# Editing an antibody against a STAS domain-containing protein

The target, a STAS domain-containing protein from Candidatus Marinimicrobia: MVDFPFSLVKLDDVIVLRIGGYLDRRGIKHLREILLENYADIETPIVVNFSNGEPNSLLVAVFFEILDIRNKDLKKIAFTNLDEPVRRALEATGILSFCTVYVSEAEARGMNR

The starting antibody Fv: VH: EVQLQESGPSLVKPSQTLSLTCSVTGDSIRAGYWSWIRKFPGNKLEYMGYIFGGGETLYHPSLKSRISITRDTSKNQYYLQLNSVTTEDTATYYCARNSLSYWGQGTSVTVSS VL: DIVLTQSPATLSVTPGDSVSLSCRASQSVDDELHWYQQKSHESPRLLIKYTKYLQSGIPSRFSGSGSGTDFTLSINSVETEDFGMYFCQQSYDHPWTFGGGTKLEIK

The site is mostly helical. The heavy chain (HC) covers the target's hydrophobic F64 and F98 and acidic E65 and D68. The light chain (LC) meets basic R25, K29 and R32 and reaches E37, E65 and I69.

Antibody residues are marked HC or LC, target residues are unmarked, and numbering runs sequentially along each chain. All structures and binding effects here are predicted, not measured. The starting design is the first lead.

## Round 1

Q: HC Y33 and HC S99 hydrogen-bond to E65, HC F52 rests against S57, F64 and T93, and HC G54 grazes A92. What follows from HC edits Y to M at position 33, F to L at 52, G to D at 54 and S to N at 99?

A: The variant scores far below the current lead. No reliable binding pose emerges. Losing two interface rings may be responsible, though no edit is isolated.

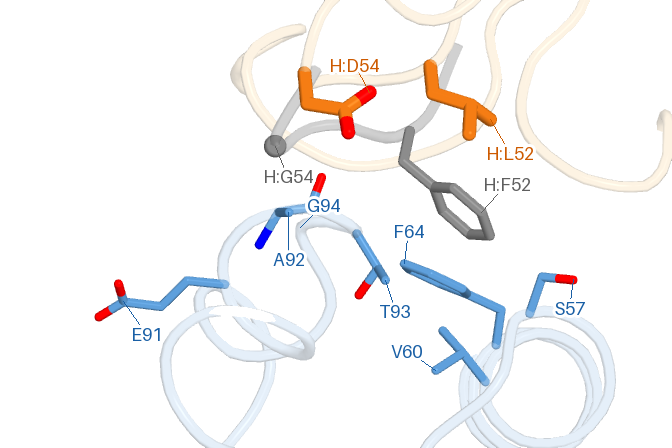
HC F to L at 52 and G to D at 54 near F64 and A92, with old side chains gray, new ones orange and target residues blue. These views use one predicted model apiece and draw its polar contacts as dashes; a bond that most other predictions lack is treated as absent in the text.

## Round 2

Q: HC Y33 touches A61 and E65, and HC F52 touches S57, F64 and T93. What about HC Y to P at position 33 with HC F to D at 52?

A: This pair badly underperforms the current lead in silico, and its placement is uncertain. Proline cannot supply tyrosine's hydrogen bond, and aspartate probably suits the hydrophobic F64 poorly.

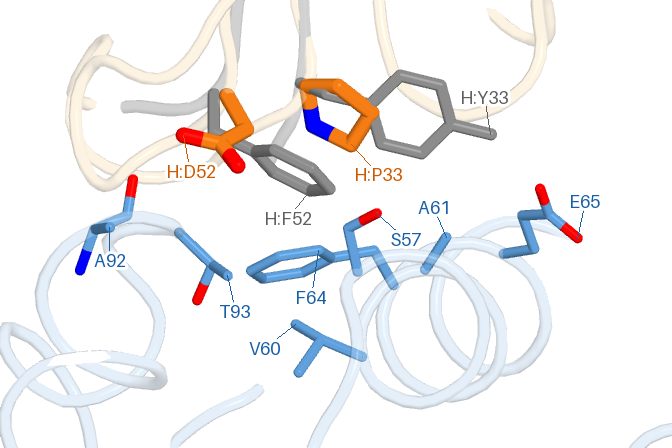
HC F to D at 52 and Y to P at 33, overlaid on the earlier pose near F64 and E65.

## Round 3

Q: HC N98 hydrogen-bonds to D68, while LC D31 touches K29 and salt-bridges R32. How do HC N to R at position 98 and LC D to W at 31 fare?

A: They score far below the current lead, with no dependable pose. Both replacements are bulky and may crowd sites where short polar side chains fit.

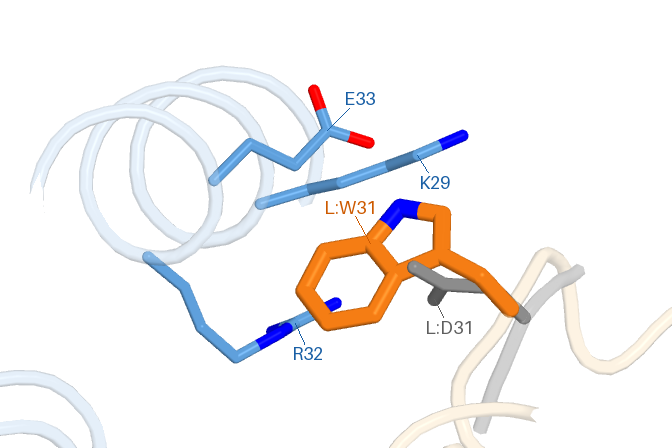
LC D to W at 31, overlaid on the earlier pose near K29 and R32.

## Round 4

Q: LC D30 salt-bridges K29, and LC Y92 lies against R25, also bonding to it through the backbone. What comes of LC D to G at position 30 with LC Y to T at 92?

A: The design underperforms the current lead by a wide margin in silico. Its contacts are unresolved, but removing a charge and a ring plausibly weakens the predicted grip on the basic patch.

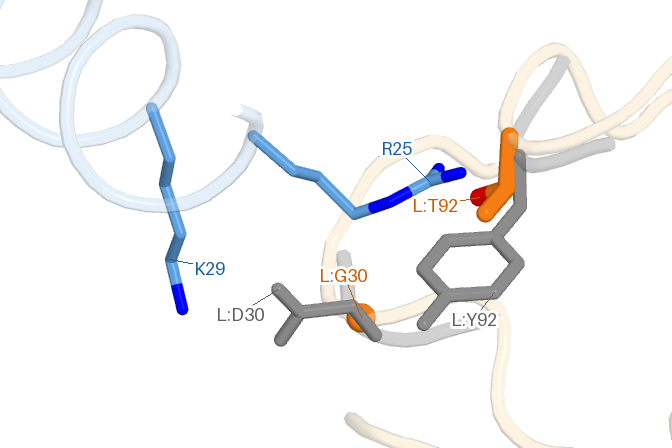
LC Y to T at 92 and D to G at 30, overlaid on the earlier pose near R25 and K29.

## Round 5

Q: HC E56 shares a backbone hydrogen bond with A92, and LC D30 pairs with K29. What happens with HC E to V at position 56 and LC D to T at 30?

A: The result scores far below the current lead and cannot be placed confidently. Valine can still make backbone bonds, so the missing charge opposite K29, shared with round 4, is a reasonable suspect.

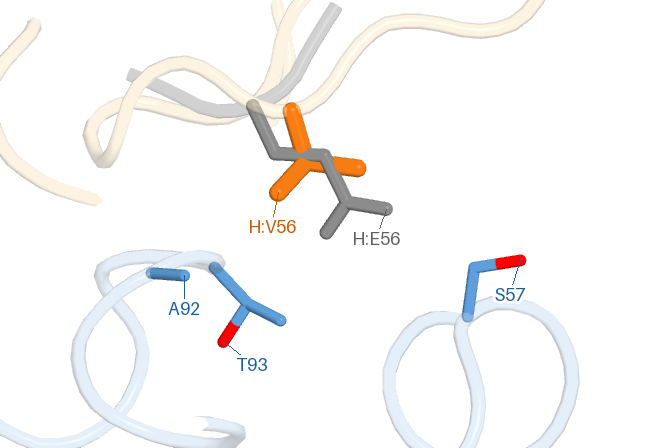
HC E to V at 56, with S57, A92 and T93.

## Round 6

Q: HC R30 leans on F98, and LC D31 salt-bridges R32 near the like-charged E33. What do HC R to L at position 30 and LC D to E at 31 do?

A: The variant scores about level with the current lead and is not kept. HC L30 touches S97 and F98, while LC E31 bridges both K29 and R32 but remains near E33. Each replacement seems to preserve the old residue's role.

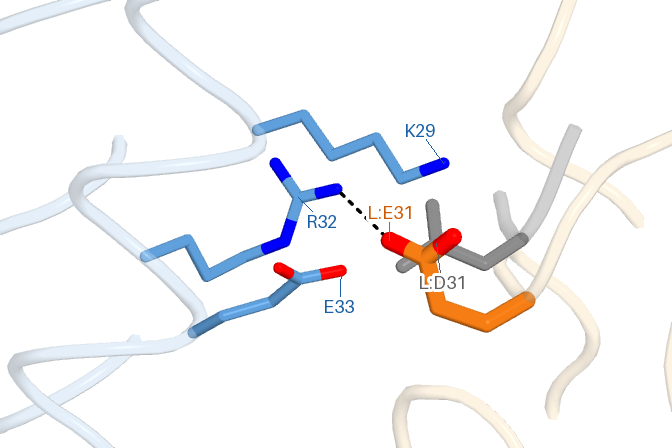
LC D to E at 31, with K29, R32 and E33.

## Round 7

Q: HC R30 touches F98, HC G54 skims A92, and HC Y33 and HC S99 bond to E65. What about HC edits R to T at position 30, Y to M at 33, G to K at 54 and S to T at 99?

A: Together they score far below the current lead, without a trustworthy pose. As in round 1, methionine lacks the hydroxyl for E65, which may contribute.

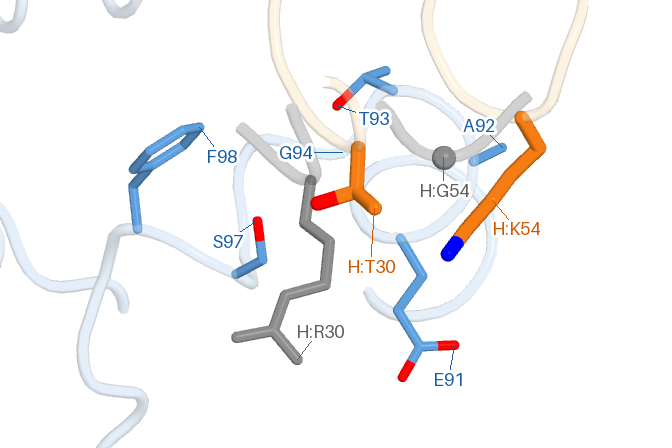
HC G to K at 54 and R to T at 30, with A92 and F98.

## Round 8

Q: HC S28 sits against F98, and HC S99 hydrogen-bonds to E65. How does the design respond to HC S to Y at position 28 and HC S to R at 99?

A: In silico, it greatly underperforms the current lead, leaving the pose uncertain. Arginine complements E65 in charge, but either large side chain may lack room.

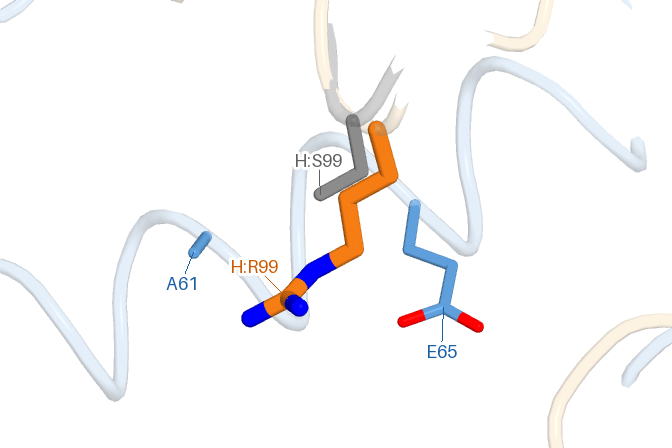
HC S to R at 99, with A61 and E65.

## Round 9

Q: LC Y50 lies against R32 and hydrogen-bonds to E65, while LC Y92 contacts R25. What follows from LC Y to L at position 50 and LC Y to R at 92?

A: The pair scores far below the current lead. No convincing complex is predicted. Leucine lacks the hydroxyl for E65, and arginine may repel R25.

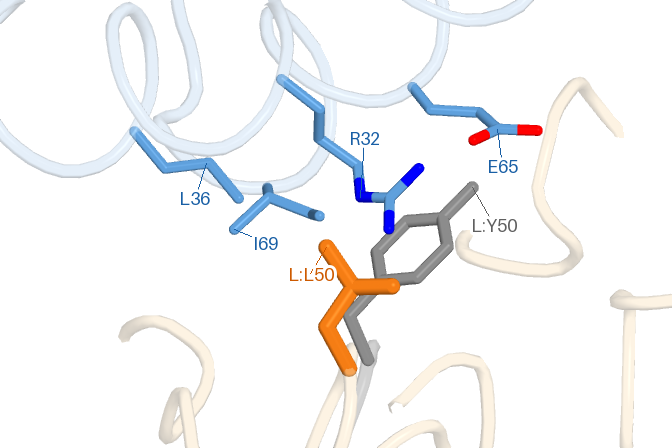
LC Y to L at 50, overlaid on the earlier pose near R32 and E65.

## Round 10

Q: LC D31 pairs with R32, and LC Y53 touches L36 and hydrogen-bonds to E37. How do LC D to W at position 31 and LC Y to R at 53 compare?

A: They underperform the current lead severely in silico, with no settled pose. Alongside rounds 3 and 6, this suggests that LC 31 favors an acid.

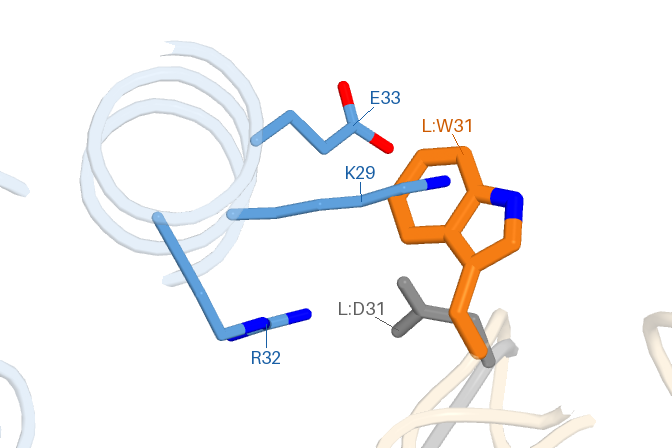
LC D to W at 31, overlaid on the earlier pose near K29, R32 and E33.

## Round 11

Q: HC A31 rests on F98, and LC Q55 only brushes D68 and I69. What comes of HC A to G at position 31 with LC Q to K at 55?

A: This variant scores above the current lead and replaces it. LC K55 hydrogen-bonds to N71 and the D68 backbone, its neighbors engage R70, and HC Y102 bonds to N71. HC G31 scarcely reaches F98, and nearby HC packing thins, so the long, hydrogen-donating lysine is the likelier contributor, though it is not tested alone.

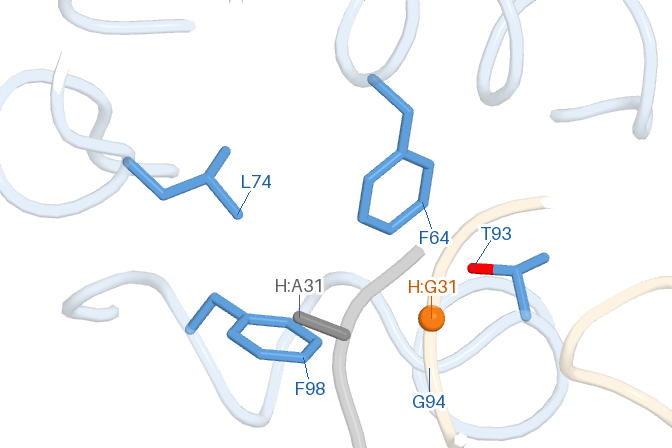
HC A to G at 31, with F64, T93 and F98.

## Round 12

Q: HC G32 grazes F64, HC Y102 contacts D68 and N71, LC K49 touches I69, and LC D93 brushes R25. What about HC G to I at position 32, HC Y to T at 102, LC K to I at 49 and LC D to Y at 93?

A: The combination scores below the current lead. HC I32 meets F64 and LC I49 meets E65 and I69, but HC T102 and LC Y93 make no lasting contact. Losing the HC 102 bond to N71 and the LC D31 bridge to R32 may outweigh the added packing.

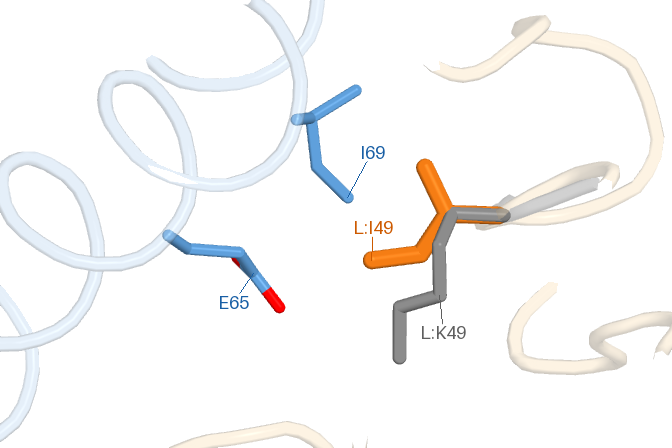
LC K to I at 49, with E65 and I69.

## Round 13

Q: HC D27 and HC G31 skim F98, HC G54 skims A92, and HC S99 bonds to E65. What happens with HC edits D to Q at position 27, G to A at 31, G to D at 54 and S to G at 99?

A: The design outperforms the current lead in silico, and all four edits carry forward. HC A31 nestles against F64 and F98, HC D54 bonds backbone to backbone with A92, and HC F52 and HC N98 gain contact with F64. HC Q27 only brushes D73, and HC G99 gives up the E65 bond. Closer packing around F64 may explain the gain.

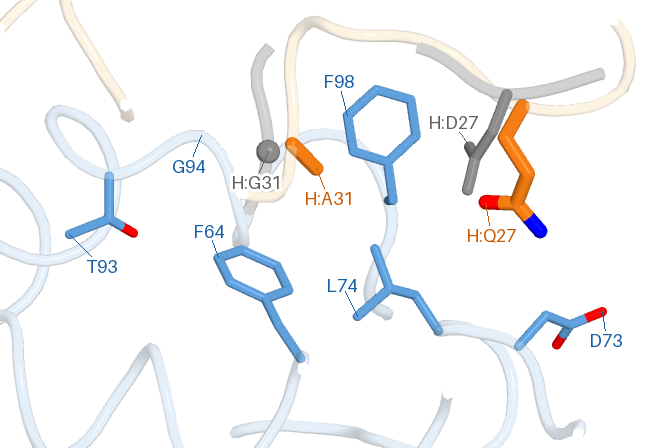
HC G to A at 31 and D to Q at 27, with F64, D73 and F98.

## Round 14

Q: LC Y50 contacts R32 and E65, and LC K52 lightly touches E37. What do LC Y to R at position 50 and LC K to G at 52 do?

A: They score far below the current lead, and the pose is unreliable. As in round 9, the tyrosine spanning R32 and E65 is gone, a plausible shared cause.

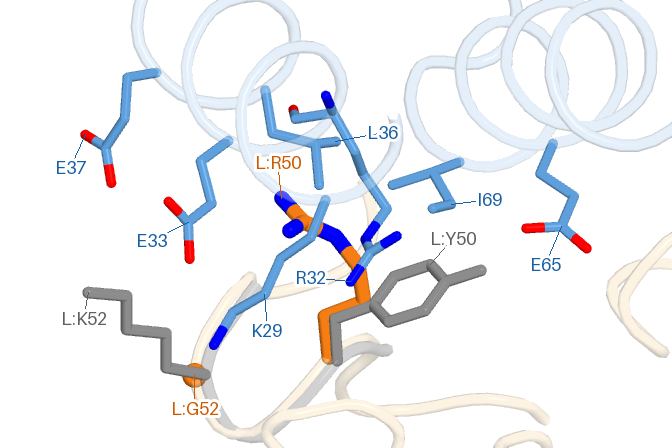
LC Y to R at 50 and K to G at 52, overlaid on the earlier pose near R32, E37 and E65.

## Round 15

Q: HC A31 and HC F52 touch F64, LC K55 bonds to D68 and N71, and LC D93 grazes R25. How do HC A to R at position 31, HC F to N at 52, LC K to Q at 55 and LC D to T at 93 fare?

A: In silico, the set heavily underperforms the current lead. Its contacts cannot be assigned, but it probably disturbs both the hydrophobic packing and the lysine's bonds.

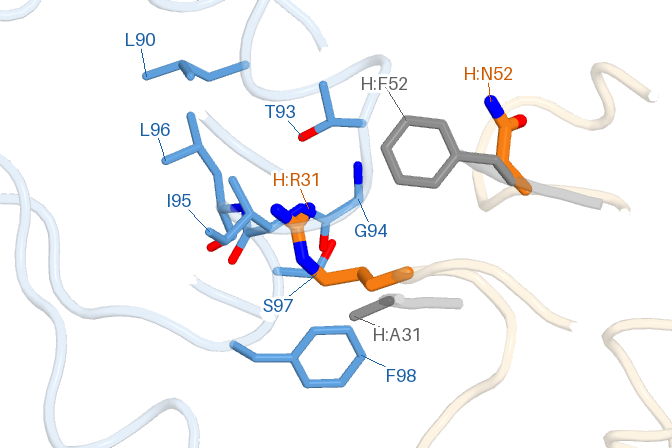
HC A to R at 31 and F to N at 52, overlaid on the earlier pose near T93 and F98.

## Round 16

Q: HC A31 touches F64 and F98, and LC K52 lies near E37. What follows from HC A to S at position 31 and LC K to E at 52?

A: The variant scores far below the current lead, with no credible pose. A hydroxyl among hydrophobic rings or an acid beside E37 could be responsible.

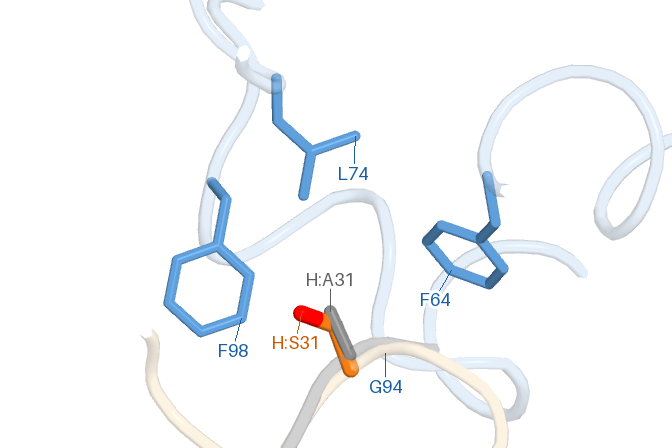
HC A to S at 31, overlaid on the earlier pose near F64 and F98.

## Round 17

Q: HC A31 contacts F64 and F98, HC D54 bonds to A92, HC Y102 to N71, and LC Y92 to R25. What about HC A to I at position 31, HC D to S at 54, HC Y to V at 102 and LC Y to W at 92?

A: The design scores on par with the current lead, which stays. HC I31 additionally reaches L74, LC W92 keeps the R25 contacts, and LC K49 gains a salt bridge to E65. HC S54 and HC V102 lose their bonds, so gains and losses may cancel.

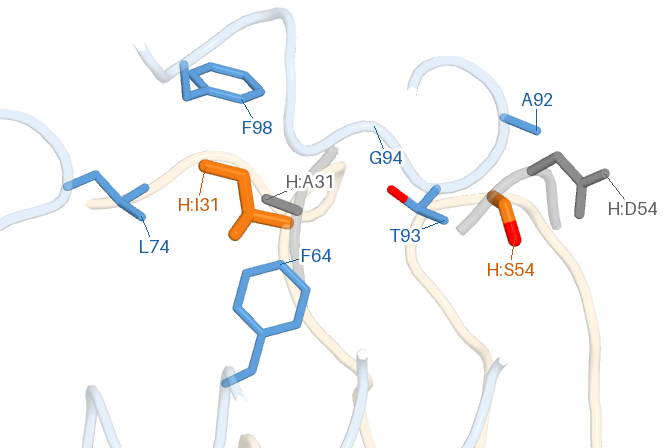
HC A to I at 31 and D to S at 54, with F64, L74, A92 and F98.

## Round 18

Q: HC R30 contacts S97 and F98, while LC L54, LC K55 and LC S56 line the stretch from D68 to N71. What comes of HC R to N at position 30 with LC edits L to F at 54, K to S at 55 and S to T at 56?

A: This variant scores far below the current lead. LC F54 and LC T56 keep backbone bonds, but LC S55 and HC N30 hardly reach the target, and HC Y33 loses E65. The shorter side chains probably cannot span the same gaps.

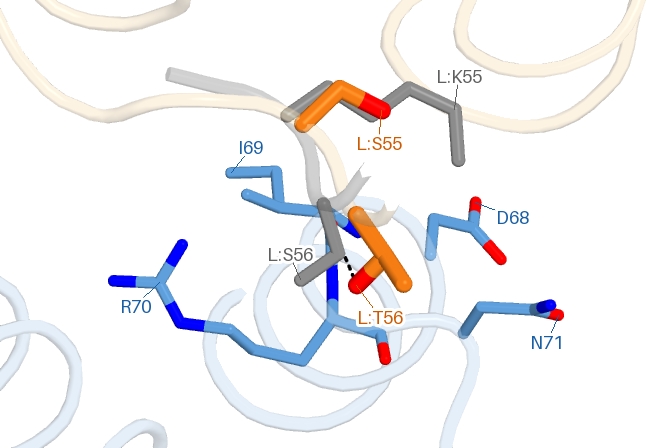
LC S to T at 56 and K to S at 55, with D68, I69, R70 and N71.

## What this target wants

The best design comes from round 13: VH: EVQLQESGPSLVKPSQTLSLTCSVTGQSIRAGYWSWIRKFPGNKLEYMGYIFGDGETLYHPSLKSRISITRDTSKNQYYLQLNSVTTEDTATYYCARNGLSYWGQGTSVTVSS VL: DIVLTQSPATLSVTPGDSVSLSCRASQSVDDELHWYQQKSHESPRLLIKYTKYLKSGIPSRFSGSGSGTDFTLSINSVETEDFGMYFCQQSYDHPWTFGGGTKLEIK

It scores far above the start, carrying HC D to Q at position 27, HC G to D at 54, HC S to G at 99 and LC Q to K at 55.

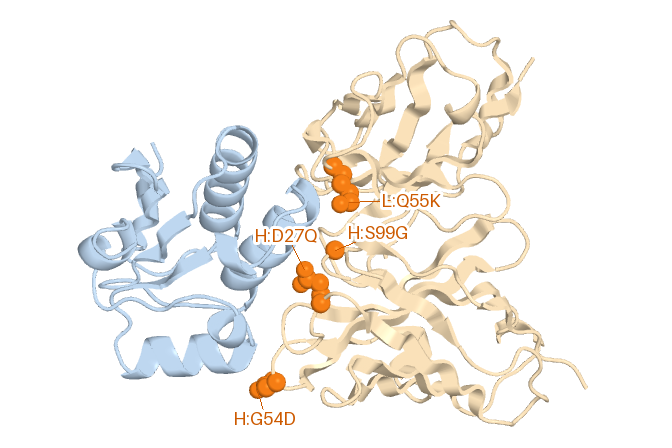
The final complex, with the target pale blue, the antibody pale orange and side chains that differ from the start as orange spheres.

Because edits always come in groups, preferences at single positions are inferences. Around F64 and F98, the predictions favor nonpolar packing from HC F52 and alanine at HC 31, where isoleucine also appears tolerated. At E65, they favor the tyrosines HC Y33 and LC Y50, which combine packing with hydrogen bonds, beside a very small residue at HC 99.

From D68 to N71, they favor hydrogen-bond donors: HC N98, HC Y102 and the long LC K55. Along R25, K29 and R32, they favor acids at LC 30 to 32 and an aromatic ring at LC 92.

The predictions disfavor stripping the rings from HC 33, HC 52 or LC 50, neutralizing LC 30 or LC 31, shortening LC K55, and placing arginine at HC 98 or HC 99 merely because a target acid is nearby.